# Shaping a minibinder against Mucin-6

A surface built largely of loops, with polar and charged groups scattered among hydrophobic ones, poses a chemical problem: a binder must shield the greasy parts from water without stranding the polar ones. Our site on human Mucin-6 (MUC6) is such a surface.

Target sequence: GHCSLEGGSFVTTFDARPYRFHGTCTYILLQSPQLPEDGALMAVYDKSGVSHSETSLVAVVYLSRQDKIVISQDEVVTNNGEAKWLPYKTRNITVFRQTSTHLQMATSFGLELVVQLRPIFQAYVTVGPQFRGQTRGLCGNFNGDTTDDFTTSMGIAEGTASLFVDSWRAGNCPAALERETDPCS

Starting minibinder, 89 residues: DTLREEAERLYEEARKLMEEAIRAFEAGNFERAFILAEWAGRLIELAIYLAKEAIKEGDTDPWTILLLKYAEWLAEIVELFIERVAEEL

Folding the sequences together gives this model.
Amino acid sequence: GHCSLEGGSFVTTFDARPYRFHGTCTYILLQSPQLPEDGALMAVYDKSGVSHSETSLVAVVYLSRQDKIVISQDEVVTNNGEAKWLPYKTRNITVFRQTSTHLQMATSFGLELVVQLRPIFQAYVTVGPQFRGQTRGLCGNFNGDTTDDFTTSMGIAEGTASLFVDSWRAGNCPAALERETDPCS
Amino acid sequence: DTLREEAERLYEEARKLMEEAIRAFEAGNFERAFILAEWAGRLIELAIYLAKEAIKEGDTDPWTILLLKYAEWLAEIVELFIERVAEEL
């Protein structure tokens, strides 16, 4: 399964459903019982230039009971707040420079993350077949059906990306719909 | 113990009870599977309540929100599992 986060806050789910949203928050991309230690992959979005409604990816975070690995647009990798030299390895996770412009986080549990650092900060999530039907978050539920990929954290399938995305916020931040109606955004 | 820490403890216990319930179901011990799943359900409901209270009181840690979302998902699984086990009783 492949999920992509591309410029202008574009997302393509594991079931290939594309959407776009506008938000300045941390969002849960992927949670699954297949991730050890209650892990989740998260994406951080912030304002991107002079457009009031433009947002872009600024960091990707892997969070579990043991680790908080942050890969940010400033090309710094941290774990639990400490900067790490690459390649960086834990028992189950290796983060390394794939090319001059790409970093990769490889894991023993079937999650792979490739982060494009330049020219635009983008992320590509790959999960093994054991994740089929066992995911939730902005990357969708990986069940082969695009009609329910906008399933909220309460288990409700929505017809619009805005409500779906807002349900996956991991922080106290304004809802994407509120931002779209703000005269200054 | 903070509300988040207590919610986390209850979630972990509920998860362990569900693992045991699944093993009992696989072994054909359906009454035991049902009892364990019912208990797990009660613990997870309390964990959800406490996590929501922590958020209301200003806990903005992403871990607390992730915990809540995992707990809510487990609650759904527990409900479906109880229905499945009841068919065998």

Every structure and binding outcome here is computed by a model, not measured. Each step mutates the incumbent, meaning the best design so far, and is compared with it. At the outset, the model cannot place the binder reliably on the target.

## Helix 3 and its surroundings

Step 1 tries W63H in helix 3, and predicted binding hardly changes. The new histidine rests against target Leu63 and hydrogen-bonds to the backbone of target Ser64. With the starting pose uncertain, there are no dependable tryptophan contacts for comparison. The binder keeps Trp63.

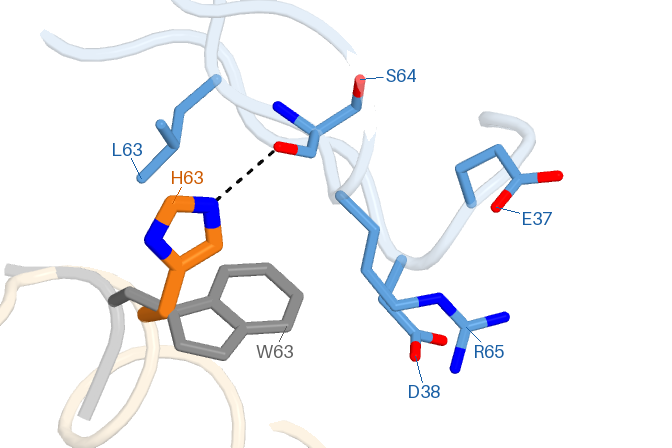
W63H near target Leu63, Ser64 and Arg65, with the old side chain gray, the new one orange and target residues blue. Dashes in these pictures mark polar contacts in a single prediction; the text follows the consensus of the predictions, so the two can differ.

Step 2 pairs K69R with L80E and is predicted to strengthen binding, giving a new incumbent. The binder now has a defined pose, in which its Arg69 lies against target Ile28, Ser153 and Trp168, while its Glu80 makes no lasting contact. Arginine's flat guanidinium group may suit this partly aromatic patch better than lysine's amine, but neither mutation is tested alone.

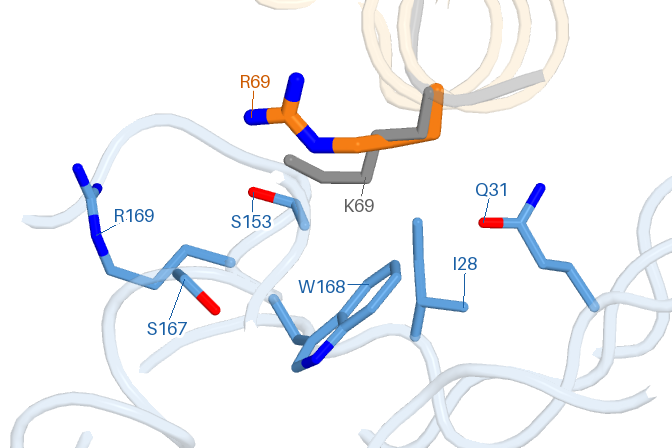
K69R among target Ile28, Ser153, Ser167 and Trp168.

Step 3, R32E in helix 2, performs about like the incumbent in silico and is not kept. Neither side chain engages the target. Elsewhere, binder Arg69 gains hydrogen bonds to target Ser153 and the Ser167 backbone, while binder Glu8 stops packing against target Arg65. Contacts can shift without moving the outcome.

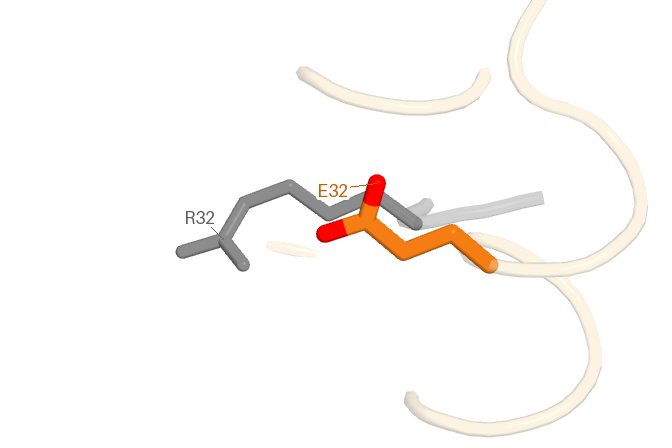
R32E, with no target residue near enough to draw.

Step 4 combines R69D and W73F, and the design underperforms badly in silico. In the incumbent, Arg69 covers the patch around target Trp168, and Trp73 spans target Gln31 to Pro33 and Gln134 to Arg136. The mutant has no reliable pose and is discarded. A short acid and a smaller ring plausibly cover too little surface, although the damage cannot be divided between them.

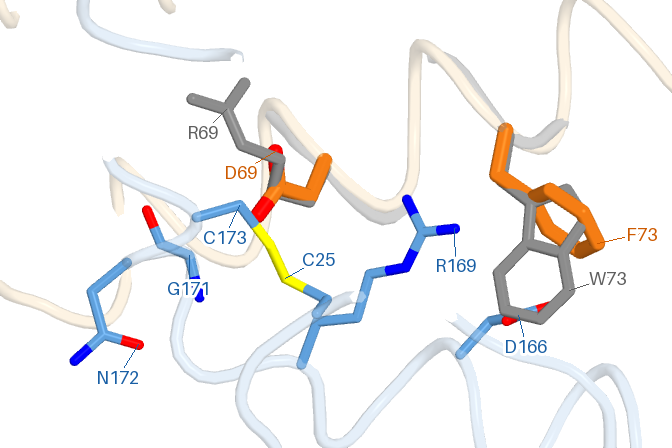
R69D and W73F, with the old binder laid onto the new pose near target Cys25, Asp166, Arg169 and Asn172.

## Helix 1 charges and the target's Ala170 loop

Step 5 shortens a helix 1 acid with E12D, leaving predicted binding about level. Aspartate preserves the salt bridge to target Arg65, but loses the packing against it and sits near the like-charged target Asp38. Binder Glu8 also lets go of that arginine, and binder Thr60 of target Asn172. This charged region seems forgiving, and the incumbent stands.

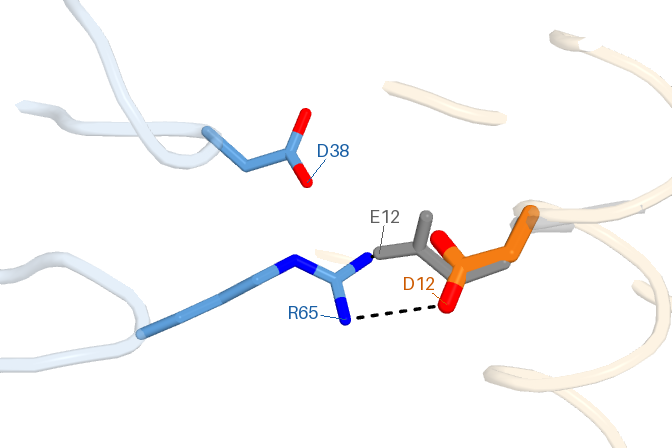
E12D beside target Asp38 and Arg65.

In step 6, E8D and I65F together outperform the incumbent in silico, and both are carried forward. Binder Asp8 retains the salt bridge to target Arg65 without glutamate's packing, and binder Trp63 loses contact with target Ser64. Binder Phe65 covers target Ala170 and Gly171, as isoleucine did. Such small residues leave their backbone accessible, which may favor a flat ring over a branched chain.

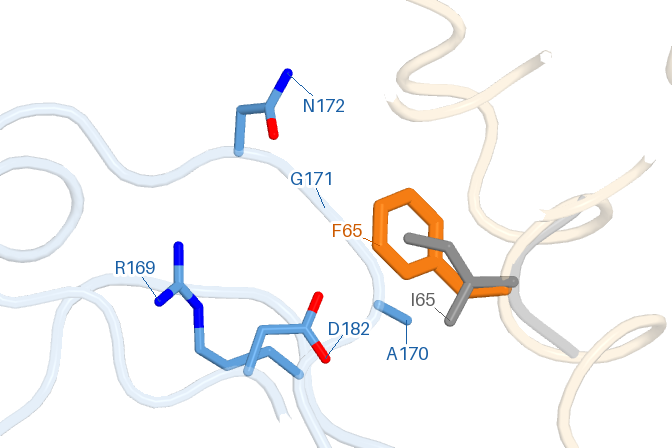
I65F at the target loop from Arg169 to Asn172.

Step 7 makes the reversion D8E, with little effect on predicted binding. Glutamate again packs against target Arg65 while keeping the salt bridge; among other shifts, binder Arg15 loses its bridge to target Asp38. Asp8 stays in the binder. Undoing half of a pair is informative: since either acid serves, the previous gain probably comes from I65F.

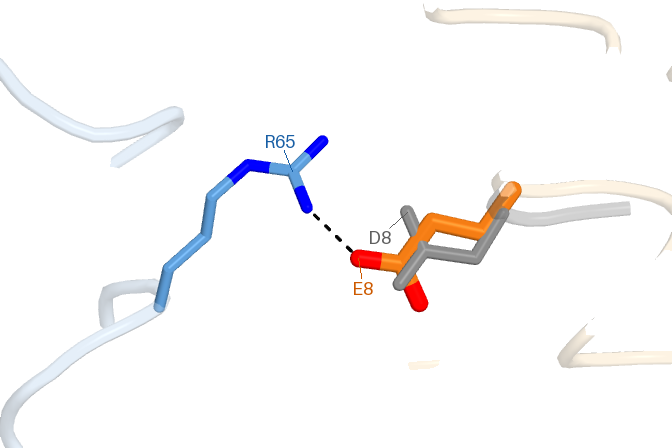
D8E next to target Arg65.

## Aromatic side chains across the interface

Step 8 brings in Y11R, R69N and Y70N, a set predicted to weaken binding. Binder Arg11 replaces tyrosine's hydrogen bond and packing at target Asp38 with a salt bridge, but approaches the positive target Arg65. Binder Asn69 reaches only Trp168 of its former target patch. Binder Asn70 hydrogen-bonds to target Gln31, whereas tyrosine lay against target Gln31, Ser32 and Asp38 and bonded to the backbone of Ser32 and Gly39. Lost reach on helix 3 is a likely cause, though no mutation is isolated. All three are dropped.

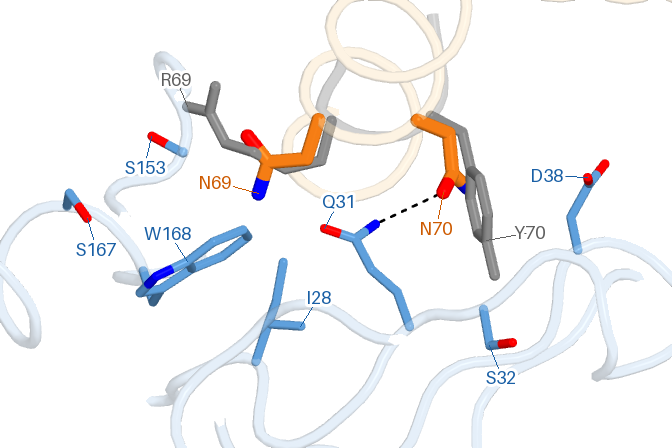
R69N and Y70N with target Ile28, Gln31, Ser32, Asp38 and Trp168.

Step 9 brings in Y11F, K52Y and F65Y, which are predicted to strengthen binding and join the incumbent. Lacking a hydroxyl, binder Phe11 gives up the hydrogen bond to target Asp38 and only grazes it and target Arg65. Binder Tyr52 brushes target Met154, where lysine had no stable contact. Binder Tyr65 covers target Ala170 and Gly171 as before. These contacts do not explain the gain.

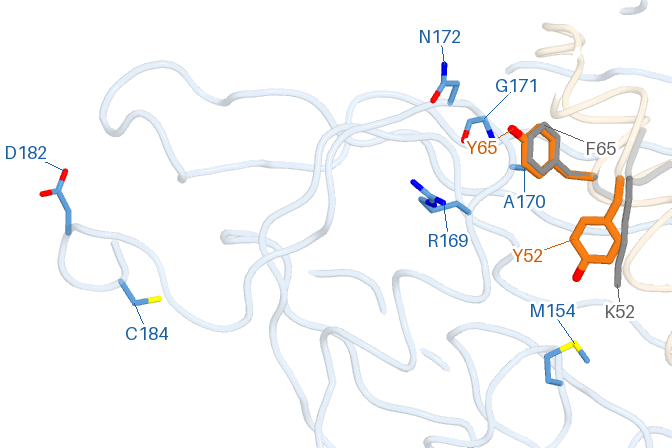
F65Y and K52Y near target Met154, Ala170, Gly171 and Asn172.

Step 10 applies D8E, E12D and Y65F and roughly ties in silico, so none is retained. Both binder acids still pair with target Arg65, although Asp12 gives up its packing. Phenylalanine occupies tyrosine's place over target Ala170 and Gly171. Acid length and the ring's hydroxyl both appear to matter little.

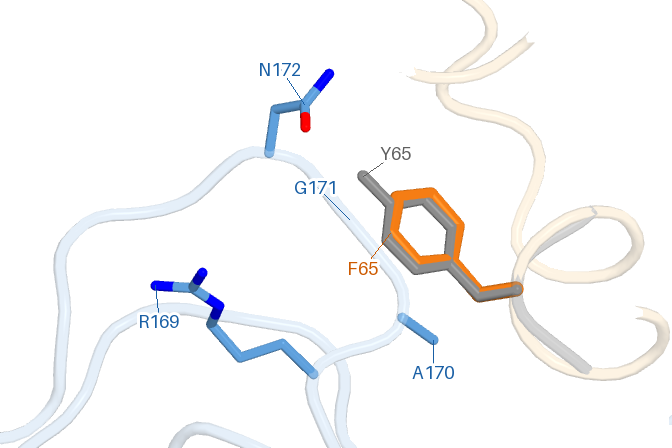
Y65F facing target Arg169, Ala170, Gly171 and Asn172.

## Around the target's Asn172

With T60E, in the binder loop before helix 3, step 11 leaves predicted binding essentially unchanged. Threonine only skims target Ala170 and Asn172, and glutamate skims Asn172 alone. A position this peripheral probably leaves the added charge in water. The binder keeps Thr60.

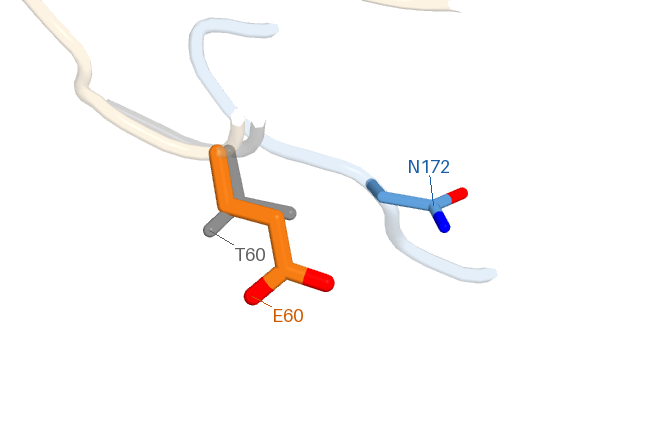
T60E close to target Asn172.

Step 12 couples Y65F with A86E, and the computed result matches the incumbent, which remains. Either ring sits on target Ala170 and Gly171, while binder position 86 has no regular partner before or after. Again, the hydroxyl of binder Tyr65 looks dispensable.

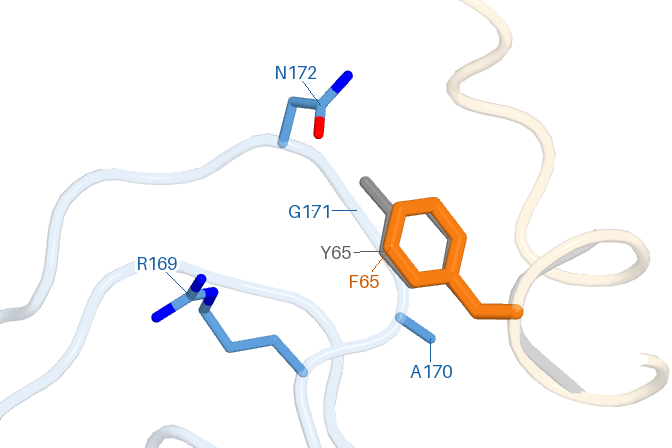
Y65F over target Ala170 and Gly171, flanked by Arg169 and Asn172.

## Helix 3 and the neighboring helices

Step 13 tests Y70L, which is predicted to weaken binding sharply. Leucine still touches target Gln31 and Asp38, but loses the packing against target Ser32 and the hydrogen bonds to the backbone of target Ser32 and Gly39. Binder Trp63 also parts from target Asp38, and new contacts with target Gln31 and Asn172 do not compensate. This single mutation singles out binder Tyr70, which is retained. Hydrophobic bulk is apparently insufficient here: tyrosine offers both a flat surface and a hydroxyl that reaches the backbone.

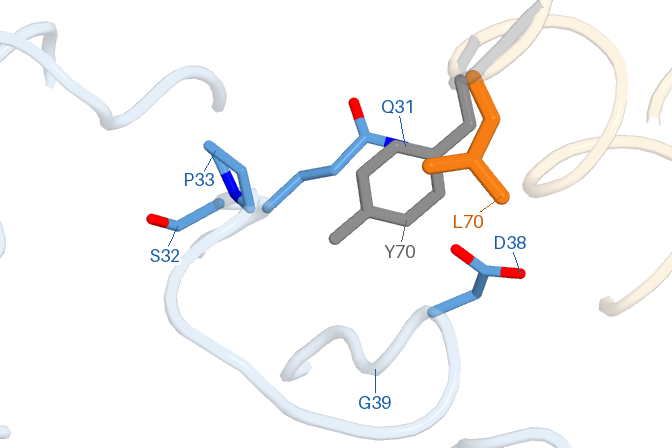
Y70L among target Gln31, Ser32, Pro33, Asp38 and Gly39.

Step 14 combines E12D, W39E and Y65F; it underperforms in silico and is set aside. Binder Asp12 keeps the salt bridge to target Arg65 without the packing, and binder Phe65 stays on target Ala170 and Gly171. Both mutations were tolerated earlier, so suspicion falls on W39E, although neither side chain there holds a target contact. Replacing tryptophan with an acid might disturb the binder's own packing, but the interface offers no clear explanation.

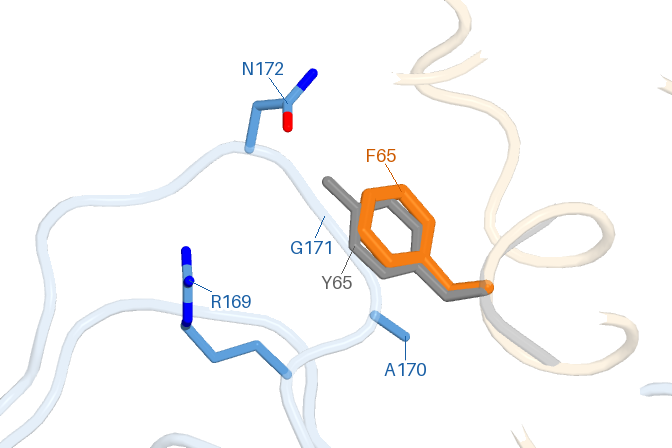
Y65F alongside target residues Arg169 to Asn172.

## The whole interface

The best design is the incumbent from step 9, carrying E8D, Y11F, K52Y, I65Y, K69R and L80E. It far outperforms the start in silico, and the model is moderately confident of its interface.

Final sequence: DTLREEADRLFEEARKLMEEAIRAFEAGNFERAFILAEWAGRLIELAIYLAYEAIKEGDTDPWTYLLLRYAEWLAEIVEEFIERVAEEL

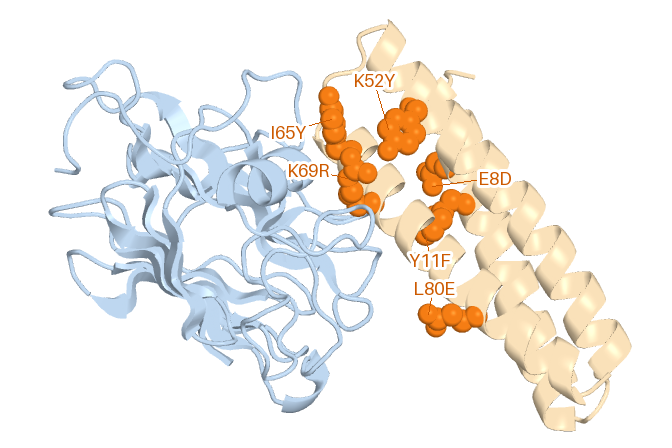
The final complex, with the target pale blue, the binder pale orange and side chains that differ from the start as orange spheres.

The predictions favor an interface carried by binder helix 3. The clearest preference is Tyr70, whose ring and hydroxyl serve the target surface around Ser32 and Gly39. Beside it, they favor a long Arg69 against target Ile28, Ser153 and Trp168, and a broad Trp73 between target Pro33 and Arg136, though both conclusions rest on combined mutations. Binder position 65 prefers an aromatic ring, phenylalanine or tyrosine, over target Ala170 and Gly171.

Binder Pro62, Trp63 and Leu66 together cover the hydrophobic target residues Ala40, Met42 and Leu63, and binder Glu76 pairs with target Arg136, but these positions are little tested or untested. On helix 1, either acid at positions 8 and 12 can meet target Arg65.

The predictions argue against shrinking binder positions 69, 70 and 73, above all trading Tyr70 for leucine, and more tentatively against replacing binder Trp39 with an acid.